Biochemist: The target is a CsbD family protein from Gammaproteobacteria: MNKDQMLGRSERFKARLKQEWGRLTDDEVVEAEGNMDELAARIREKYGDSQEKIAAKINQLMDEVRNEEDS

The starting minibinder is: SPEVERFVEYNKRKIRRVFELLRERGLDDPATLREVSRELREPMEAQVRALYAAAPDEAARAEIRQRGNYLEMSIQMQILVVVLEAARRAAAQ

Predicted starting complex, target first:
Amino acid sequence: MNKDQMLGRSERFKARLKQEWGRLTDDEVVEAEGNMDELAARIREKYGDSQEKIAAKINQLMDEVRNEEDS
Amino acid sequence: SPEVERFVEYNKRKIRRVFELLRERGLDDPATLREVSRELREPMEAQVRALYAAAPDEAARAEIRQRGNYLEMSIQMQILVVVLEAARRAAAQ
Repeated sequence: MNKDQMLGRSERFKARLKQEWGRLTDDEVVEAEGNMDELAARIREKYGDSQEKIAAKINQLMDEVRNEEDS
Repeated sequence: SPEVERFVEYNKRKIRRVFELLRERGLDDPATLREVSRELREPMEAQVRALYAAAPDEAARAEIRQRGNYLEMSIQMQILVVVLEAARRAAAQ
């Protein structure tokens, strides 16, 4: 995987996260420090979504981004 | 399953420690991030394939897939943090 593909995947994930949870800020992503449990907790605090719903959406977004790269 | 839990715990700790070292050393260039991502993902994907092949049913395969996706997202989020911090430093100059 070249560097454009690697950085592009991360940027697509950020864009998809913001499409789903539009009030999530870059600062909140940084403050979670890549801890997915912490990011999910911040989403839960802002939107009231359940942990299960957040996890399911994250899995969906990862599958979609991965499938886009394979095409 | 105990094998899946060991897989998850091992990779969660490895991902965290690798990116902690990158931050401590100020390593944020794209080539380093790409190589680190590859070194984390390749063994992890091999583990997923092995667990998948040994899975007894579709529910176990779905669990393995879900846990693997969560770990890969953790890698992508760590990369995003490094990139965002680097952009902030550049904008502050």

Structural biologist: All structures and outcomes here are a model's predictions, plausible but unconfirmed by measurement.

Biochemist: The first round is L80T. What happens when the binder's Leu80, which rests against target Lys14, becomes threonine?

Structural biologist: The variant underperforms in silico, so the starting design remains our template. No reliable binding arrangement emerges, leaving no new contacts to interpret. Threonine is shorter and less suited to helices, which may cost both packing and helix stability.

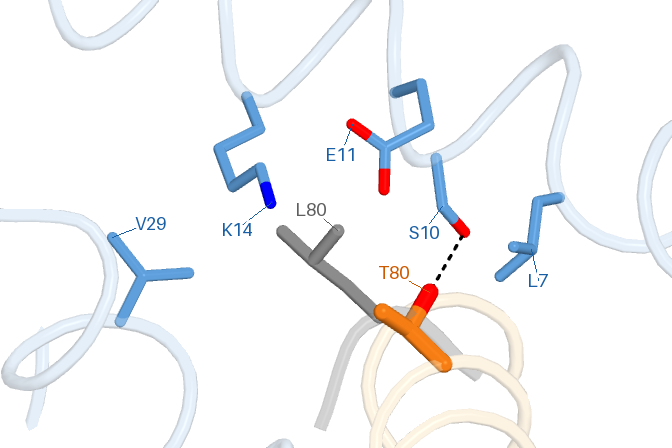
L80T near target Ser10 and Lys14, with the old side chain gray, the new one orange and target residues blue. Each close-up shows one of several predicted models, with close polar atoms joined by dashes; the text follows the consensus of the predictions, so the two can differ.

Biochemist: What about R34E with L84R? Binder Arg34 touches target Met6, and Leu84 touches target Asp26 and Val30.

Structural biologist: The pair is computed to be strongly favorable and becomes the template. Glu34 has no stable contact, while Arg84 keeps target Val30 and forms a salt bridge with Asp27, which binder Arg88 gives up. Arginine probably suits this spot because its stem can pack while its tip pairs with an acid, though the two substitutions aren't separated.

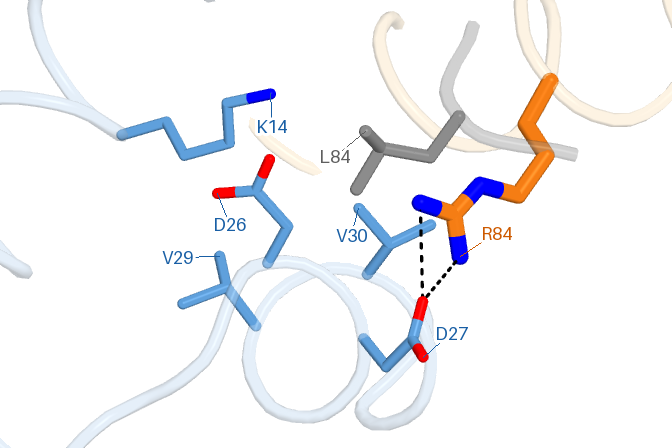
L84R beside target Asp26, Asp27 and Val30.

Biochemist: Next come E72L and I79Q, in the binder's third helix. Glu72 lies against target Met62, and Ile79 against target Met6 and Ser10.

Structural biologist: The calculation heavily disfavors them. Leu72 finds no lasting partner, and Gln79 retains only target Met6. Thinner packing at both positions could explain it.

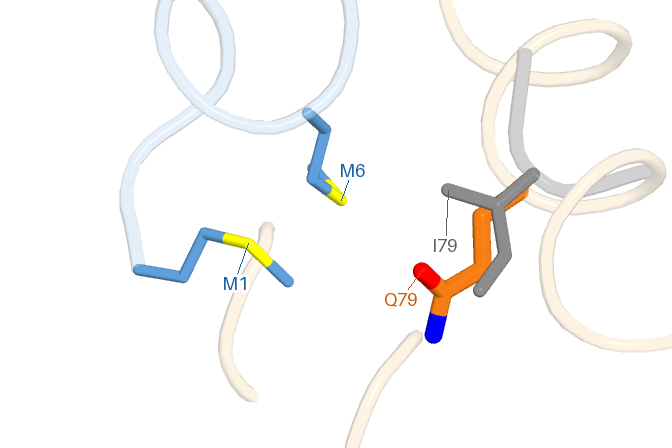
I79Q near target Met1 and Met6, with the old binder superimposed on the new pose.

Biochemist: And N69R? Binder Asn69 hydrogen-bonds to target Asn59, Asp63 and Arg66, and touches Met62.

Structural biologist: It underperforms badly in silico. Arg69 makes a salt bridge with target Asp63 and still touches Asn59, but the binder shifts. A compact hydrogen-bonding group seems to fit here better than a long, charged one.

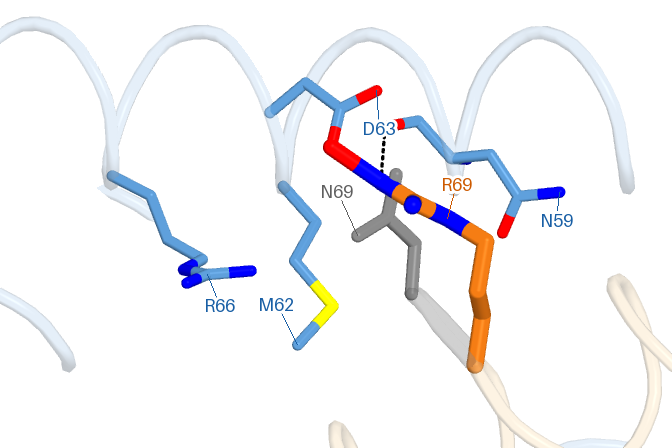
N69R among target Asn59, Met62, Asp63 and Arg66.

Biochemist: How do M73R and Q78H fare? Binder Met73 nestles among target Phe13, Met36, Ile58 and Met62, while Gln78 touches target Gly34 and hydrogen-bonds to the Glu33 backbone.

Structural biologist: They are computed to be very unfavorable, and the model cannot place the binder with confidence. Pushing a charge into a hydrophobic pocket is the likely problem, but the histidine may contribute.

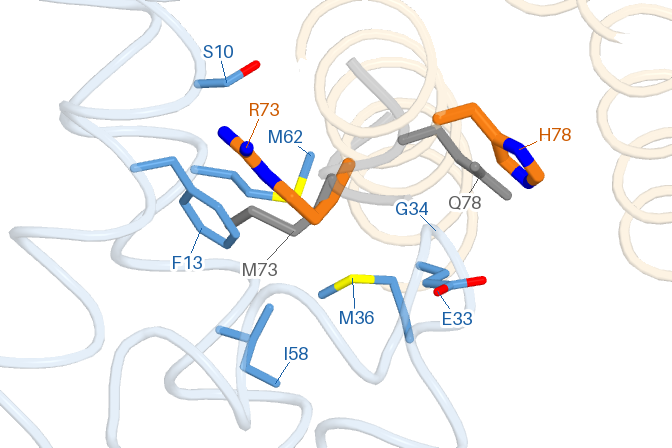
M73R and Q78H with target Phe13, Glu33, Met36 and Met62.

Biochemist: Now L33K with N69D. Leu33, in the binder's second helix, contacts target Asn2, Lys3 and Met6, and Asn69 has those hydrogen bonds to target Asn59, Asp63 and Arg66.

Structural biologist: This is predicted to diminish binding. Lys33 touches only target Met1. Asp69 pairs with target Arg66 but also sits near Asp63, so repulsion may offset the attraction. Losing the leucine's packing could matter too.

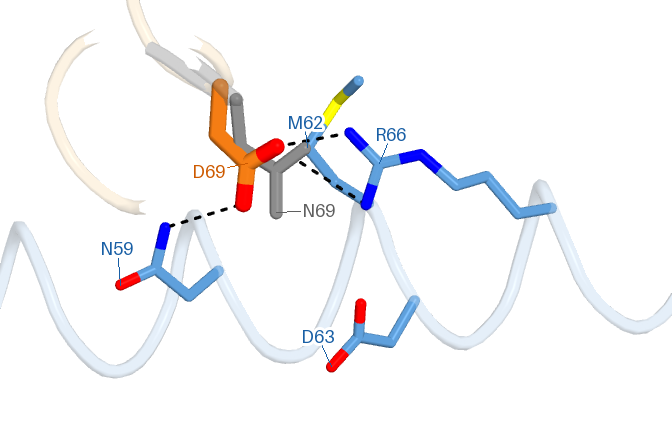
N69D beside target Asn59, Asp63 and Arg66.

Biochemist: Binder Met77 only grazes target Leu17, Val29, Gly34 and Met36. What does M77L do?

Structural biologist: The calculation is essentially indifferent, so the template keeps methionine. Leu77 settles against target Leu17 and Met36, apparently an even trade between hydrophobic side chains.

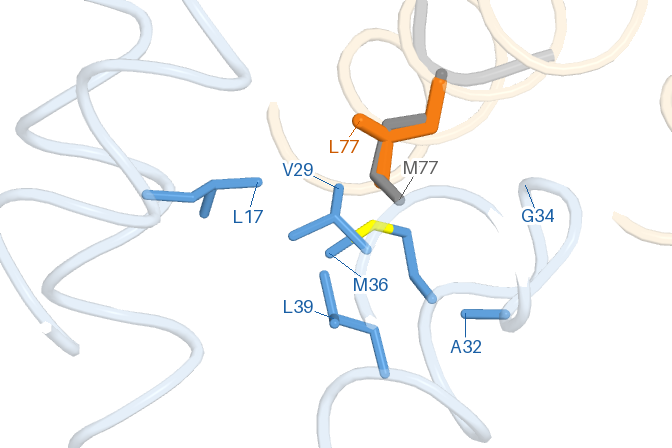
M77L near target Leu17, Val29 and Met36.

Biochemist: And R41I, where binder Arg41 sits near another positive charge, target Arg9?

Structural biologist: Predicted binding hardly changes, and the template stays. Ile41 removes that repulsion and touches target Met6, but the binder's salt bridges to target Glu33 and Lys3 disappear, perhaps cancelling any gain.

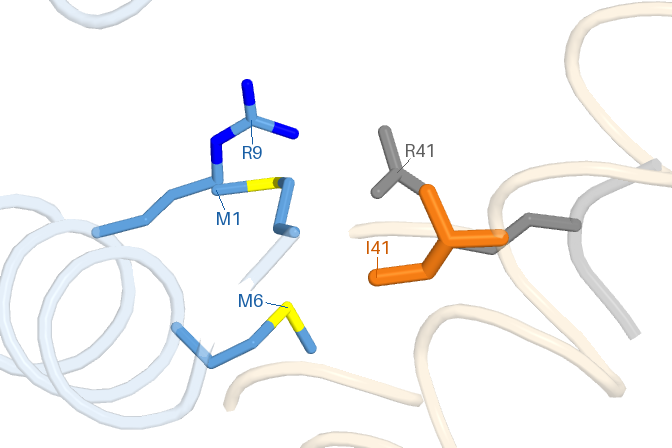
R41I with target Met1, Met6 and Arg9.

Biochemist: Suppose N69R comes with S74N. Binder Asn69 has its polar network, and Ser74 hydrogen-bonds to the backbone of target Gly34.

Structural biologist: That combination is strongly disfavored by the calculation. Asn74 bonds to the backbone of target Met36 instead, and Arg69 again pairs with target Asp63. Since N69R does similar damage alone, losing that network may be explanation enough.

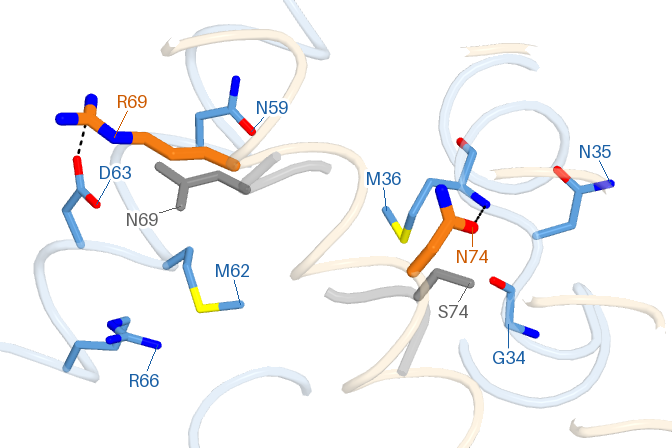
N69R and S74N with target Gly34, Met36 and Asp63.

Biochemist: What of Q76F? Binder Gln76 lies against target Arg9, Ser10 and Phe13, and hydrogen-bonds to Ser10.

Structural biologist: It outperforms the template in silico and is carried forward. Phe76 keeps target Arg9 and Ser10, including a backbone hydrogen bond to the serine, and reaches Met1 and Met6. Covering those methionines with a ring probably outweighs the lost side-chain hydrogen bond.

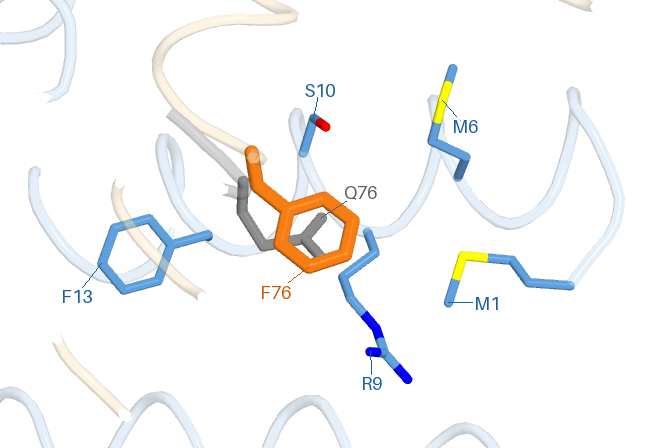
Q76F among target Met1, Met6, Arg9, Ser10 and Phe13.

Biochemist: Then P30M and V81Q. Pro30, in a binder loop, touches target Lys3 and Leu7, and Val81 touches target Val30 and Glu33.

Structural biologist: Together they are predicted to diminish binding sharply. Both new residues keep the same partners, so the contacts explain little, although binder Leu33 slips off target Met6.

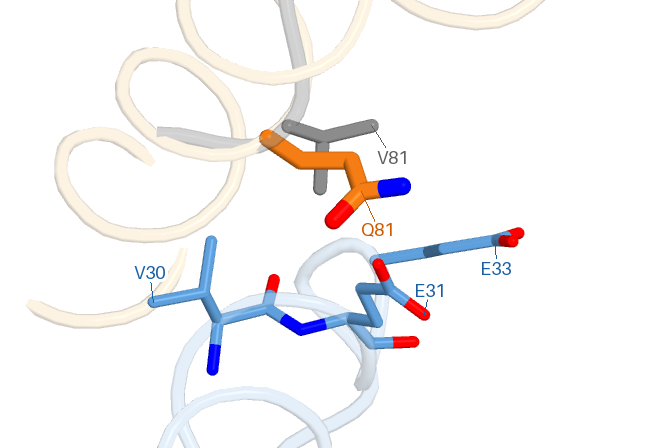
V81Q beside target Val30, Glu31 and Glu33.

Biochemist: How about E63A with F76D? Binder Glu63 has no regular target partner, and Phe76 covers target Met1, Met6, Arg9 and Ser10.

Structural biologist: The computed effect is highly unfavorable. Ala63 likewise stays out of contact. Asp76 gains a salt bridge with target Arg9 but abandons both methionines, suggesting that charge pairing cannot replace the ring's packing.

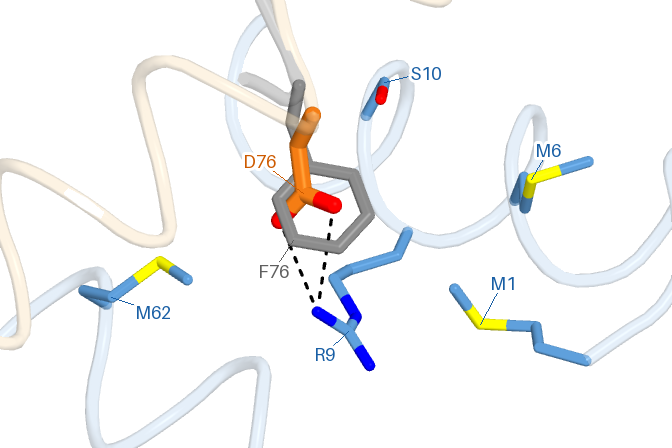
F76D near target Met1, Met6 and Arg9.

Biochemist: And Q78L with R84Y? Binder Gln78 hydrogen-bonds to the backbone of target Glu33, and Arg84 pairs with target Asp27.

Structural biologist: In silico, this underperforms by a wide margin. The binder moves, with Leu78 against target Glu33 and Tyr84 against target Val30. Both polar links are gone, and either loss could be responsible.

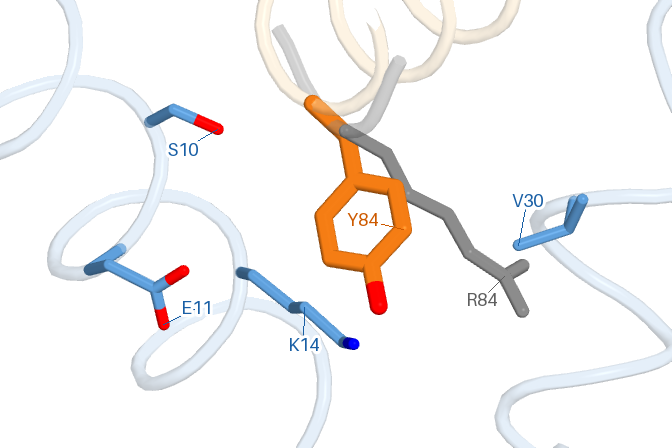
R84Y near target Lys14 and Val30, with the old binder superimposed on the new pose.

Biochemist: This round combines Y70H and R84L. Binder Tyr70 contacts target Met36, Ala55 and Ile58, while Arg84 holds target Asp27 and Val30.

Structural biologist: The calculation strongly disfavors it. His70 keeps only target Ala55, and Leu84 only target Val30. Binder Arg88 picks up the salt bridge to target Asp27, apparently too little to cover the combined losses.

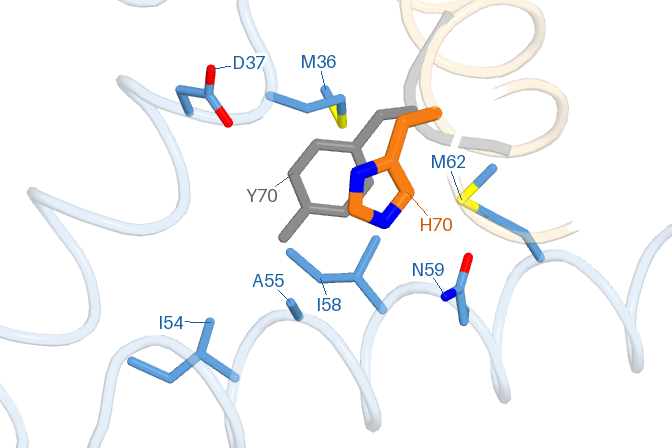
Y70H with target Met36, Ala55 and Ile58.

Biochemist: What about Q66D with M77L? Binder Gln66 touches target Ala55 and Asn59, and Met77 now touches target Phe13, Val29, Gly34 and Leu39.

Structural biologist: They are predicted to boost binding, and both enter the template. Asp66 hydrogen-bonds to target Asn59, and Leu77 fits against target Leu17 and Val29. The earlier neutrality of M77L hints that the aspartate helps, but the template has since changed, so the credit is uncertain.

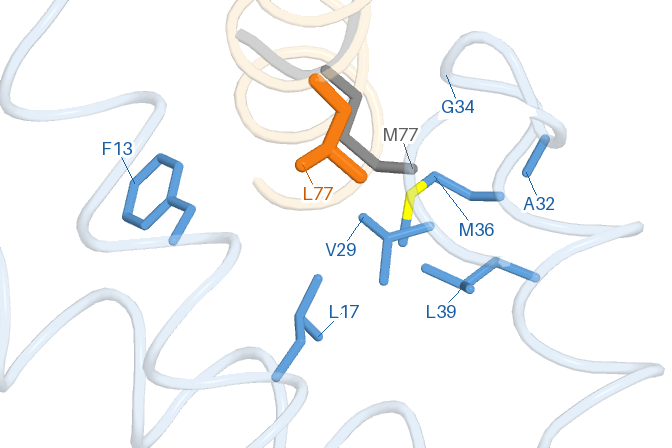
M77L among target Phe13, Leu17, Val29 and Leu39.

Biochemist: Y70F removes the hydroxyl from binder Tyr70, which sits on target Met36, Ala55 and Ile58. What follows?

Structural biologist: It is computed to be unfavorable. Phe70 keeps the same neighbors, so local contacts don't explain why. Elsewhere, binder Arg23 loses its salt bridge with target Glu33.

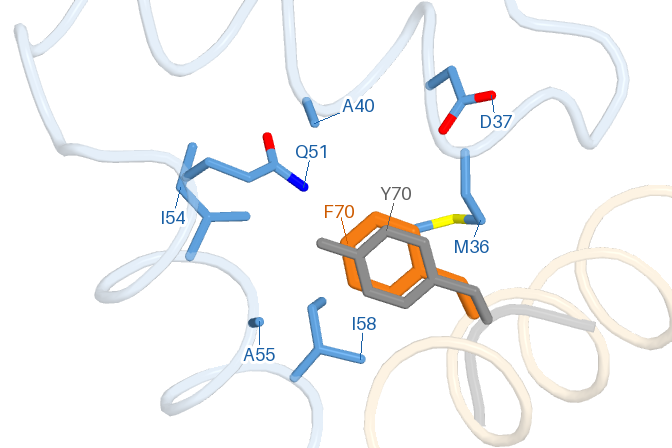
Y70F beside target Met36, Asp37, Ala55 and Ile58.

Biochemist: And S37L with F76E? Binder Ser37 and Phe76 both touch target Met1 and Met6, and the serine hydrogen-bonds to the Met1 backbone.

Structural biologist: Binding is predicted to diminish greatly. Leu37 makes no persistent contact. Glu76 pairs with target Arg9 and hydrogen-bonds to Ser10, but leaves the methionines. As with aspartate, polar gains seem a poor exchange for packing, though neither acid is tried alone.

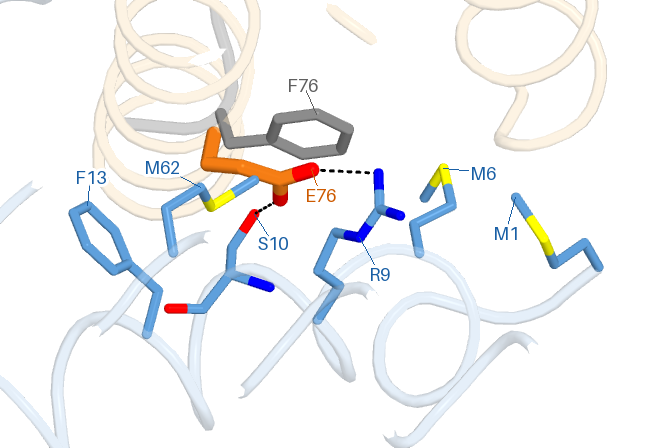
F76E near target Met1, Met6, Arg9 and Ser10.

Biochemist: How do E72D and L77M compare? Binder Glu72 forms salt bridges with target Arg9 and Arg66, and Leu77 contacts target Leu17 and Val29.

Structural biologist: They severely underperform the template in silico. Asp72 keeps target Arg66 and Met62 but loses Arg9, while Met77 switches to target Phe13. Aspartate may be too short to span both arginines, and the altered packing could add to the cost.

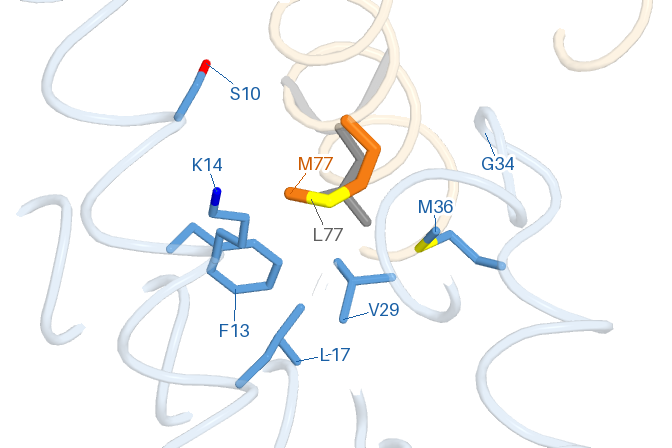
L77M with target Phe13, Leu17 and Val29.

Biochemist: What about E34R with Y70F? Binder Glu34 touches target Asn2, and Tyr70 still lies on target Met36, Ala55 and Ile58.

Structural biologist: The pair is disfavored by the calculation. Arg34 has no consistent partner, and Phe70 preserves the ring's contacts. Y70F alone fares similarly, so this says little about position 34.

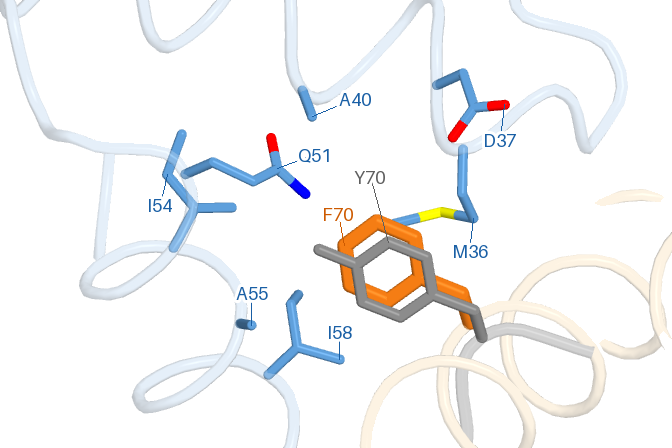
Y70F near target Met36, Ala55 and Ile58.

Biochemist: Which design comes out best overall?

Structural biologist: The one carrying R34E, Q66D, Q76F, M77L and L84R. It far outperforms the start in silico, with a confidently predicted interface: SPEVERFVEYNKRKIRRVFELLRERGLDDPATLEEVSRELREPMEAQVRALYAAAPDEAARAEIRDRGNYLEMSIFLQILVVVREAARRAAAQ

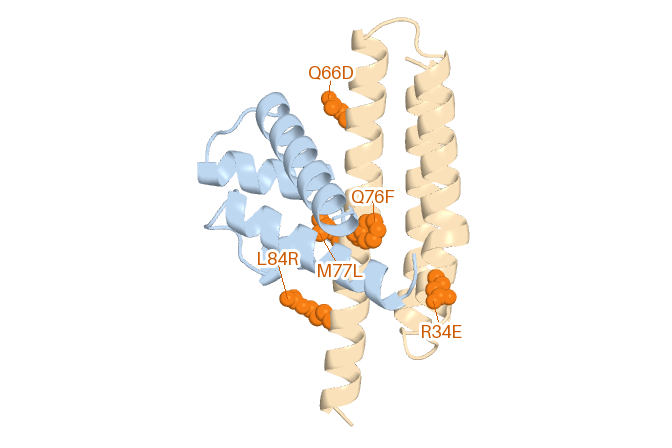
The final complex, with the target pale blue, the binder pale orange and side chains that differ from the start as orange spheres.

Biochemist: So what does this target want from a binder?

Structural biologist: The predictions favor a hydrophobic face on the binder's third helix. The clearest single gain is Phe76, over target Met1, Met6 and Phe13. Alongside it, Met73 meets target Phe13, Met36 and Met62, Leu77 meets target Leu17 and Val29, and Ile79 and Val81 extend the surface. Tyrosine is preferred to phenylalanine at binder position 70, and leucine to threonine at 80. From the second helix, Leu33 and Ser37 cover the target's N-terminal end.

Around that face, they favor polar side chains with suitable reach: Asp66 and Asn69 for target Asn59, Glu72 between target Arg9 and Arg66, and Arg84 for target Asp27. They disfavor arginine at binder position 69 and, judging only from paired substitutions, charges at 73 or 76, a shorter acid at 72 and the loss of Arg84. In these models, a new salt bridge seldom pays when existing packing or hydrogen bonds are given up for it.